An antibody Fv against the sigma factor SigS

The site considered here, on the RNA polymerase sigma factor SigS from Halobacillus, mixes exposed aromatic and aliphatic side chains with charged and polar ones, spread over helices and loops. A binder has to cover the hydrophobic patches without stranding the neighbouring charges away from water. All structures and binding outcomes below come from computational prediction, and none has been tested experimentally.

Target sequence, possibly one domain of the protein: MKDSILEFHEYQRLIHSCLRRWKLPEPYEDCQQESYLIYARCVEKYDPERSKFSTFFFQTLYRHFQTENRKNRRDREAVHFFSIQQKPLEKDPLKEPLLLFDIQHYSSLTLNEQIIFEQTYIGYTVAEIARLSGKSPSTIKRARKQIKRKISNGLLVE

Starting Fv: VH: QVQLVQSGAEVKKPGASVKLSCKASGYNFKYSYIHWVRQAPGQSLEWLGWIDPEDGDTQYSQKFQDRVTITRDTSARTSYMELSSLRSGDTAVYFCARGLGKPPPGFLEYWGKGTLVTVSS VL: DIQMTQSPDSLAVSLGERATINCKSSQSLYSSKDRMNALAWYQQKPGQPPKVLIYWASLRASGVPDRFSASGSGTDFTLTISSLQAADVAVYYCHQGLETPWTFGQGTKVEIK

In silico complex, binder last:
Amino acid sequence: MKDSILEFHEYQRLIHSCLRRWKLPEPYEDCQQESYLIYARCVEKYDPERSKFSTFFFQTLYRHFQTENRKNRRDREAVHFFSIQQKPLEKDPLKEPLLLFDIQHYSSLTLNEQIIFEQTYIGYTVAEIARLSGKSPSTIKRARKQIKRKISNGLLVE
Amino acid sequence: QVQLVQSGAEVKKPGASVKLSCKASGYNFKYSYIHWVRQAPGQSLEWLGWIDPEDGDTQYSQKFQDRVTITRDTSARTSYMELSSLRSGDTAVYFCARGLGKPPPGFLEYWGKGTLVTVSS
Amino acid sequence: DIQMTQSPDSLAVSLGERATINCKSSQSLYSSKDRMNALAWYQQKPGQPPKVLIYWASLRASGVPDRFSASGSGTDFTLTISSLQAADVAVYYCHQGLETPWTFGQGTKVEIK
């Protein structure tokens, strides 16, 4: 895993994950621009001794848009916010998006391999993937084996 | 609390060199490019170049690339800009600025107060 | 090199009225990878360094009042001060950060009428 900070556009999947989670404003361009400001502030404050930059940035994005969601919906429901806040968190909601980001950027997956990985992750079978892609089930099995190898090597090397 | 503190005014004769300094504080020096920009009296801003403090890589405006050298000392959190073969047209205020984001593309967020360099006989 | 041209060169506006500054680039400033326009606006008062007002063509920097807004895309950009105040008397510069060498417009001086 590199210590370096990637260019802003490399963080798009993390940004979209935040936006979808909170049903944030439809003007995508406004949210993209706010995310850039947060990225720049994170670059300013980043301490590599505490975490990876992607972790720090995504946590900061998540908290920012969580707060904005509460403010934007205040006219409707103090009761609604109260109900959400009472649920205990059993699982770190940041873990999956950060893991998927690492796989995307630090595994040497081709575009086709990335597609097959995503289909596998959401639960499609080899037969379903073969049908959707127009390839044989044997081809899909080999691709999934190669994907597993590349993910293991990429995360270990990084 | 980001600060860019620049060295004091300089008076130079034509043909000399000048080396200006820019000391950074309040942020992680390694992760933000330092830019050098000048402004002649009554004129617009003119970008001279940048340096990546992480590896010392630079890019210069072609107009100045034969005369400008930008360096940094990471332990001192300082960037330097040297301009050689000075002429009267080089009289200007020289600013350092910290870039916003990782270029390209990029923008200049925090600026030093500038250093006046006067080139006269 | 990308040329940046501002209009007008100077502008006199009554207090509380709208000031509008235009900036045109010699080529598109759209960054396809960032999906935004790499244009910024700076304010410079006498004896001071420039201060960034707007990034990405329309995003206000932290601490910049709501009366400043900006729009545009491609090659044509606009900075608007919706209700001019005495503190807004300054020279304004547009700046492209897409390609080196980074370049600035010639500046627009805004004064009170």

Numbering runs sequentially along each chain, without an antibody scheme. Binder residues are marked VH or VL, and unmarked residues belong to the target. Each design is compared with its parent, the best design up to that point.

Design 1 makes VH E54Y, and predicted affinity is lower. VH Glu54, in CDR-H2, has no stable contact with the target, and the tyrosine variant cannot be placed reliably. No lost contact accounts for the result, and the substitution is dropped.

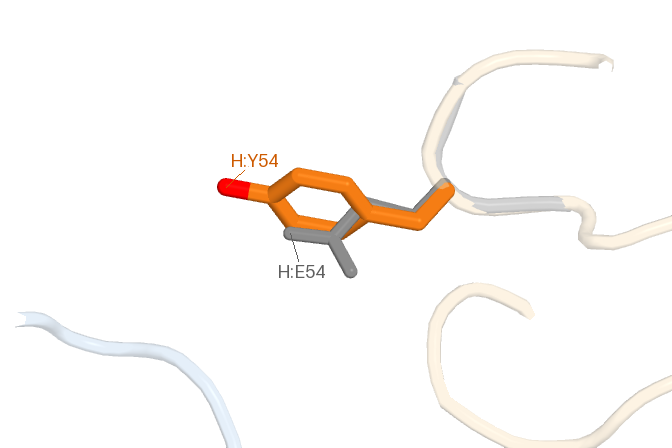
VH E54Y overlaid on the parent's pose, with no target residue near enough to draw; close-ups show the old side chain in gray, the new in orange and target residues in blue. Only one of the repeated predictions is pictured each time, with dashes for its possible hydrogen bonds; the description keeps to bonds found in a majority of the models.

Design 2 combines VH L100T/E109D with VL R35Y/Y55S and ranks lower. In the parent's CDR-H3, VH Leu100 lies against target Tyr36 and Ala40, and VH Glu109 forms a salt bridge with Arg41. VL Tyr55 only grazes Leu37, and VL Arg35 has no lasting partner. The shorter VH side chains may fall short of their partners, but the variant's pose is uncertain and the effects cannot be separated. None is kept.

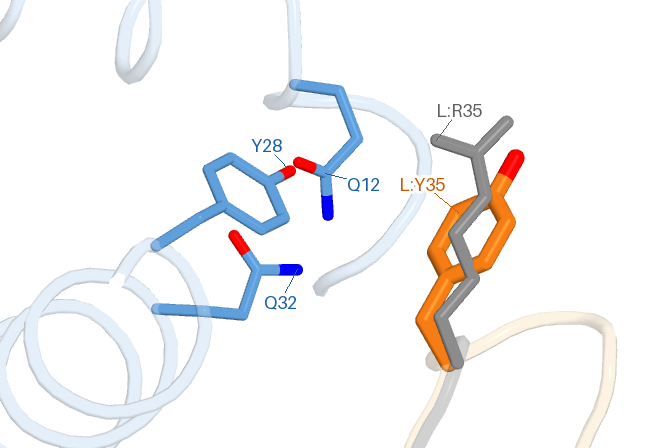
VL R35Y on the parent's pose, with target Gln12, Tyr28 and Gln32.

Design 3, VH K102V, is expected to reduce affinity. VH Lys102 reaches from CDR-H3 to hydrogen-bond with the backbone of target Ile5. Valine is short and has no side-chain donor, which may be why no dependable binding mode emerges. The lysine stays.

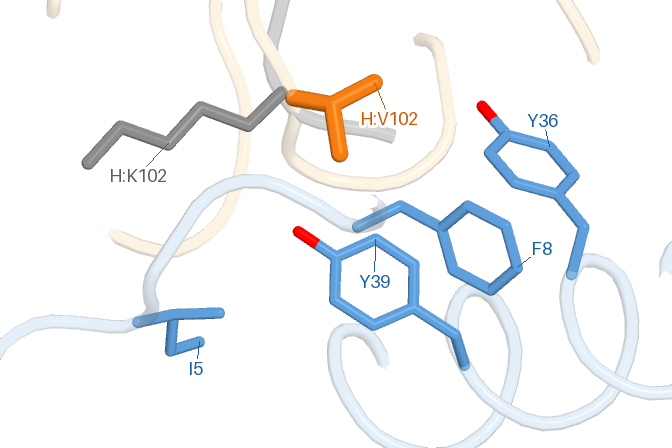
VH K102V on the parent's pose, with target Ile5, Phe8, Tyr36 and Tyr39.

In design 4, VL W102L, predicted affinity rises. Neither side chain at this CDR-L3 position makes a persistent contact with the target, so the effect appears indirect. VH Pro104 now meets Glu7, VH Pro105 settles on Tyr36 as VH Phe107 leaves it, and the backbone of VL Asp34 hydrogen-bonds to Gln32. Removing the bulky indole perhaps lets the neighbouring loops resettle. This design becomes the parent.

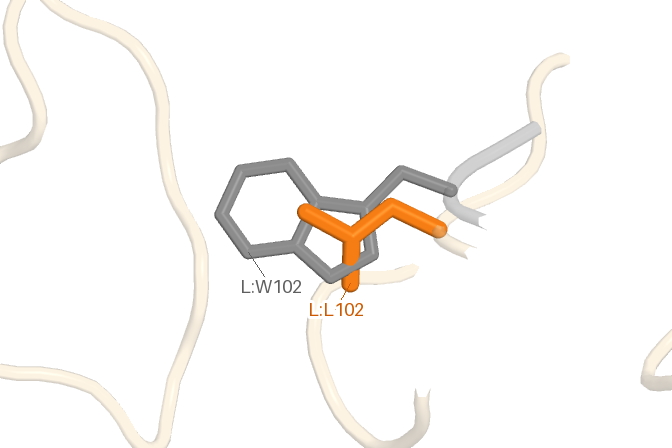
VL W102L, with no target residue close enough to be drawn.

Design 5 carries VH Y27F/Y31M/G101R and VL K33H, and predicted affinity is much lower. In the parent, VH Tyr31 of CDR-H1 covers Ile5, Tyr46 and Pro48, VH Tyr27 brushes Glu44, and VL Lys33 rests on His9. VH Gly101 sits just off Tyr36, Tyr39, Ala40 and Val43, where an arginine might not fit. The variant has no trustworthy pose and no single cause can be assigned. The set is discarded.

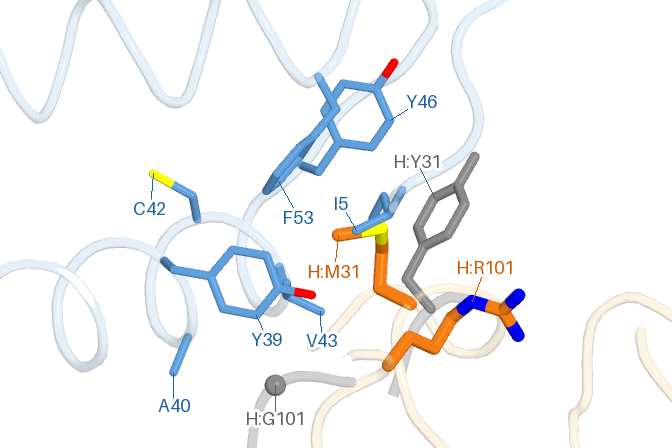
VH Y31M/G101R on the parent's pose, with target residues including Ile5, Tyr39, Ala40, Val43 and Tyr46.

Design 6 makes VL K33I and ranks far lower. VL Lys33, in CDR-L1, lies along target His9, and with isoleucine the complex is no longer modelled with confidence. A long, flexible, positive side chain may suit this spot near Glu7 and Glu10, a combination that neither isoleucine nor the histidine of design 5 offers. The parent is unchanged.

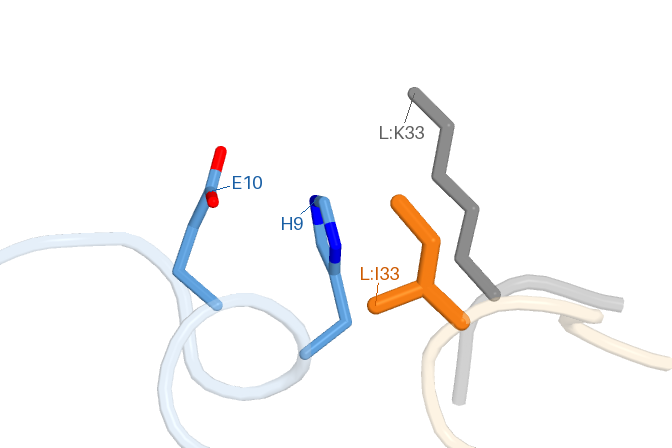
VL K33I on the parent's pose, with target His9 and Glu10.

Design 7, VL L59G, is predicted to be beneficial. VL Leu59 in CDR-L2 presses on Gln33, which the glycine hardly reaches. The bond from VL Asp34 to Gln32 and a contact from VL Arg35 to Gln12 also go, and VH Glu54 comes near the like-charged Asp3. These changes do not explain the gain, although less bulk beside the helix might let the Fv sit more easily. The glycine is carried forward.

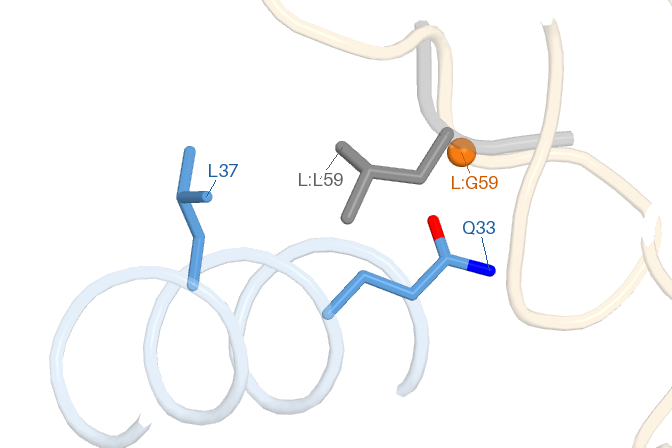
VL L59G with target Gln33 and Leu37.

With VH F107W, design 8, predicted affinity falls. In this parent VH Phe107 is back against Tyr36. Tryptophan keeps that contact, but VH Pro104 loses Glu7, suggesting that the larger ring disturbs CDR-H3. It is not retained.

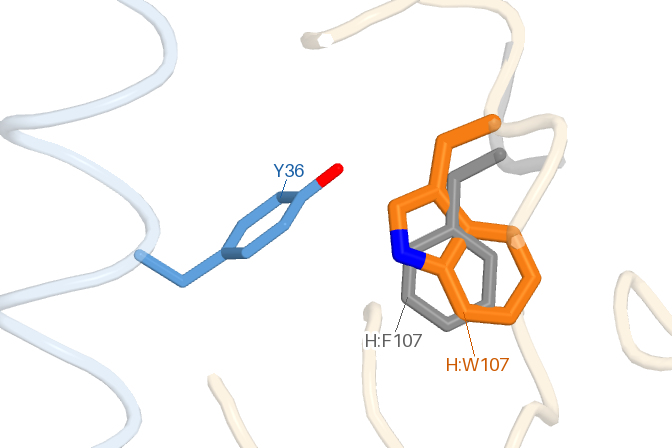
VH F107W with target Tyr36.

Design 9 makes VH S32P, and predicted affinity is higher. VH Ser32 in CDR-H1 only skims Val43, whereas proline fits against both Val43 and Glu44, and neighbouring VH Tyr31 gains contact with Val43. The ring probably supplies nonpolar surface at the end of this target helix while stiffening the binder loop. This is the new parent.

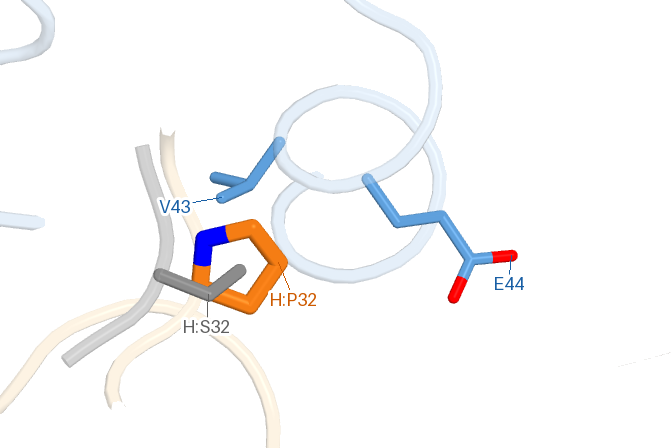
VH S32P with target Val43 and Glu44.

Design 10 joins VH E54Y/F107I to VL R35G/N37K and is expected to enhance affinity. VH Glu54 scarcely reaches Ser4, but the tyrosine lies on Asp3 and Ser4 and hydrogen-bonds to Asp3. In CDR-L1, VL Lys37 forms a salt bridge with Glu29 where the asparagine had no regular partner. VL Gly35 comes lightly up to Tyr28, Glu29 and Gln32, while VH position 107 has no stable contact before or after.

Elsewhere, VH Lys30 pairs with Asp3, VH Tyr31 bonds to the Asp3 backbone, and the VH Lys102 backbone bonds to Tyr36. VH Tyr31 leaves Pro48, and VL Ser58 loses its hydrogen bond to Gln33. A better match to the target's acids is a plausible reason for the gain, but no one substitution can be credited. VH E54Y ranked lower alone in design 1, so its effect may depend on its surroundings. All four pass into the parent.

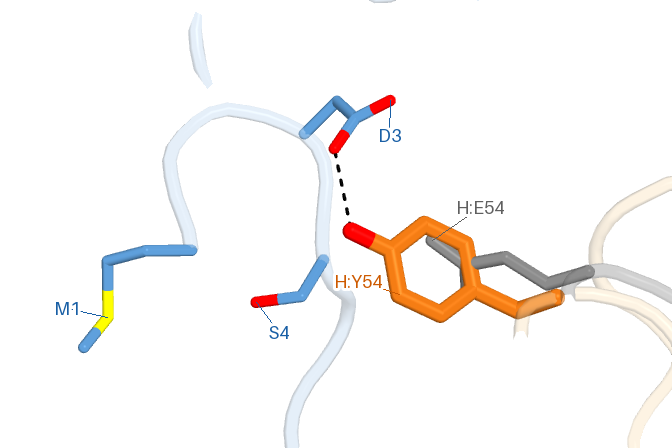
VH E54Y with target Met1, Asp3 and Ser4.

Design 11, VH N28A/L100E/K102R with VL S58A, is predicted to be strongly deleterious. In the parent, VH Asn28 hydrogen-bonds to the backbones of Glu44 and Tyr46, VH Leu100 covers Tyr36 and Ala40, and VH Lys102 engages Ile5 and Tyr36. VL Ser58 is marginal. Losing the asparagine amide and placing a carboxylate on a hydrophobic patch could each be costly, but the variant's pose is too uncertain to tell. Nothing is kept.

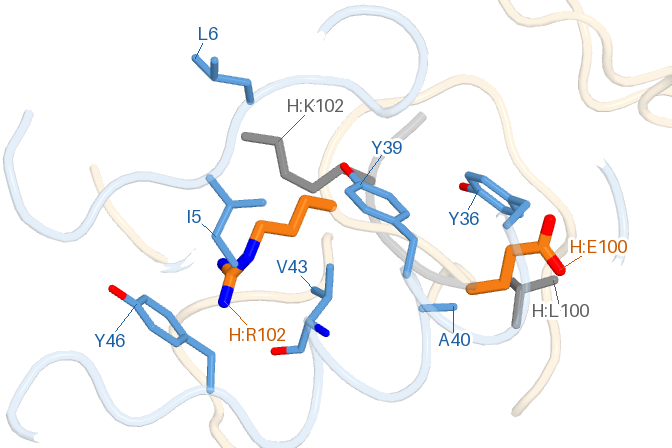
VH L100E/K102R on the parent's pose, with target residues including Ile5, Tyr36, Tyr39 and Ala40.

Design 12 makes VH Y27D, and predicted affinity falls sharply. VH Tyr27 lies against Glu44 in the parent, while aspartate makes only glancing contact with Val43 and Glu44. The pose shifts: VH Phe29 moves onto Asp3, Ile5 and Val43, VH Asn28 loses its backbone bond to Glu44, and VH Lys30 and Tyr31 lose their bonds to Asp3. Replacing a ring with an acid beside another acid probably unseats CDR-H1. The tyrosine stays.

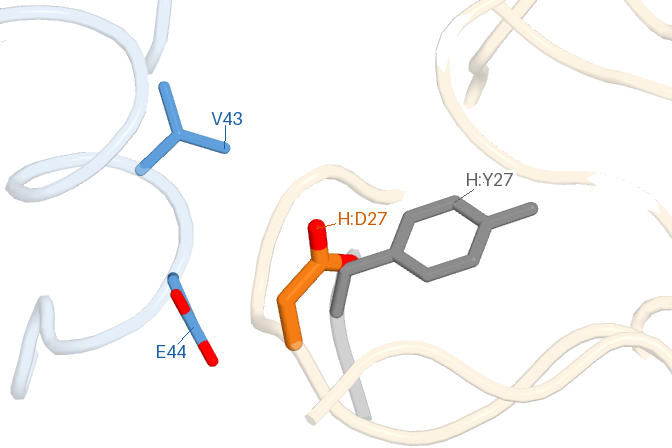
VH Y27D with target Val43 and Glu44, the parent overlaid on the variant's pose.

Design 13, VH P104M, ranks lower. VH Pro104 rests on Glu7, a contact that methionine exchanges for a backbone hydrogen bond to Tyr36. VH Leu100 and VL Tyr55 gain Leu37, but VH Lys30, Tyr31 and Tyr54 each lose an interaction with Asp3. The proline may hold CDR-H3 in a shape that supports those distant contacts, and it is retained.

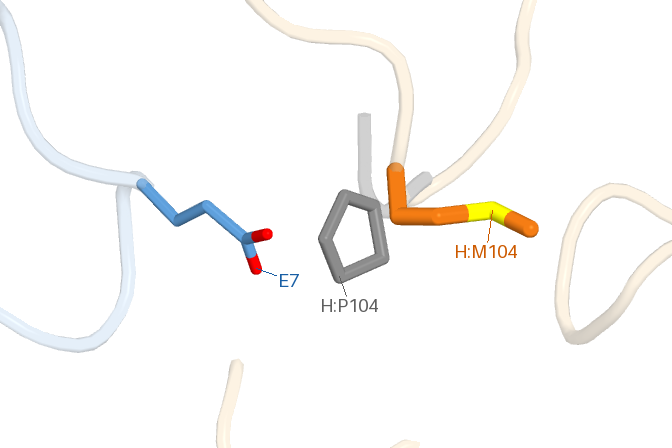
VH P104M with target Glu7.

For design 14, VH P104T, predicted affinity is far lower. Threonine likewise gives up Glu7 and bonds to Tyr36 through its backbone. VL Tyr55 gains Leu37, while VH Lys102 loses its own backbone bond to Tyr36. Both replacements point to a role for the rigid ring, though the contacts do not show why threonine costs more. The parent stands.

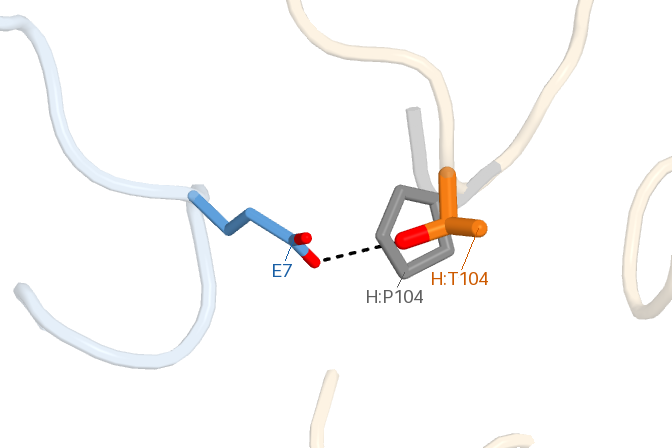
VH P104T with target Glu7.

Design 15, VH Y31N, is expected to reduce affinity. VH Tyr31 spans Ile5, Val43 and Tyr46 and bonds to the Asp3 backbone. Asparagine keeps Ile5 and Val43 and bonds to the backbones of Val43 and Tyr46, but gives up Asp3 and the packing on Tyr46. Contacts appear at Leu37 and Gln33, while VH Lys30, Tyr54 and Lys102 lose interactions with the N-terminal loop. The tyrosine's reach seems to matter more than the new hydrogen bonds, and it stays.

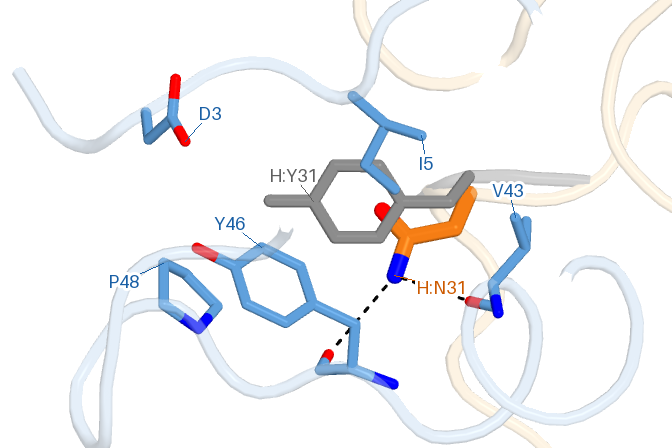
VH Y31N with target Asp3, Ile5, Val43, Tyr46 and Pro48.

Design 16 combines VH Y31W/P32S/E109D with VL G35S and ranks much lower. It replaces the hydroxyl-bearing ring of VH Tyr31, reverses the predicted gain of design 9, shortens the partner of Arg41 and adds a side chain near Glu29. No reliable pose is found, so the share of each is unknown, and none is adopted.

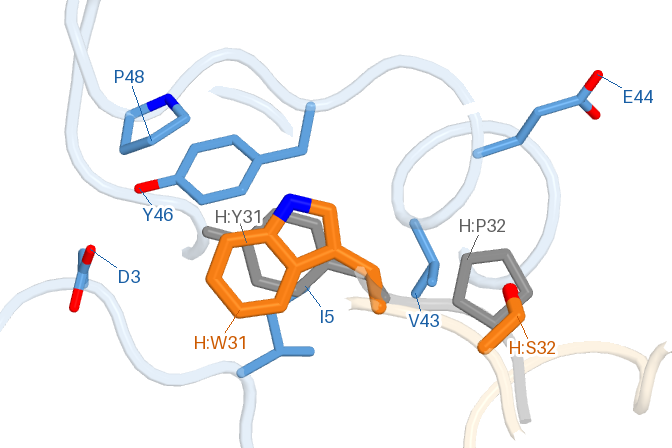
VH Y31W/P32S with target Asp3, Ile5, Val43, Glu44, Tyr46 and Pro48.

The best design overall is design 10, which carries VH S32P/E54Y/F107I and VL R35G/N37K/L59G/W102L. It ranks far above the starting Fv in predicted affinity, and its interface is modelled with confidence.

Its sequence: VH: QVQLVQSGAEVKKPGASVKLSCKASGYNFKYPYIHWVRQAPGQSLEWLGWIDPYDGDTQYSQKFQDRVTITRDTSARTSYMELSSLRSGDTAVYFCARGLGKPPPGILEYWGKGTLVTVSS VL: DIQMTQSPDSLAVSLGERATINCKSSQSLYSSKDGMKALAWYQQKPGQPPKVLIYWASGRASGVPDRFSASGSGTDFTLTISSLQAADVAVYYCHQGLETPLTFGQGTKVEIK

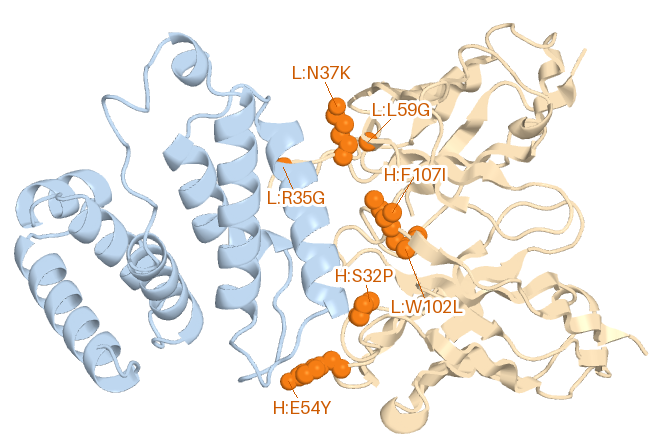
The final complex, with the target in pale blue, the binder in pale orange and side chains that differ from the start as orange spheres.

The predictions favor a binder that covers the helix face around target Tyr36 with nonpolar side chains, here VH Leu100 and Pro105 and VL Met36 and Trp56. Toward the end of that helix and the adjoining loops, they favor aromatic rings at VH 27 and 31 and proline at VH 32, with VH Asn28 bonding to the target backbone. The best model meets charges with opposite charges: VH Lys30 with Asp3, VH Arg98 with Glu44, VH Glu109 with Arg41 and VL Lys37 with Glu29. VH Tyr54 adds a hydrogen bond to Asp3, though it ranks higher only in combination.

Substitutions tested alone support keeping the long lysines at VH 102 and VL 33 and the proline at VH 104, and choosing smaller residues at VL 59 and 102. The predictions disfavor an acid facing Glu44 from VH 27, a small polar replacement for VH Tyr31, branched hydrophobic residues in place of those two lysines, and extra bulk at VH 107.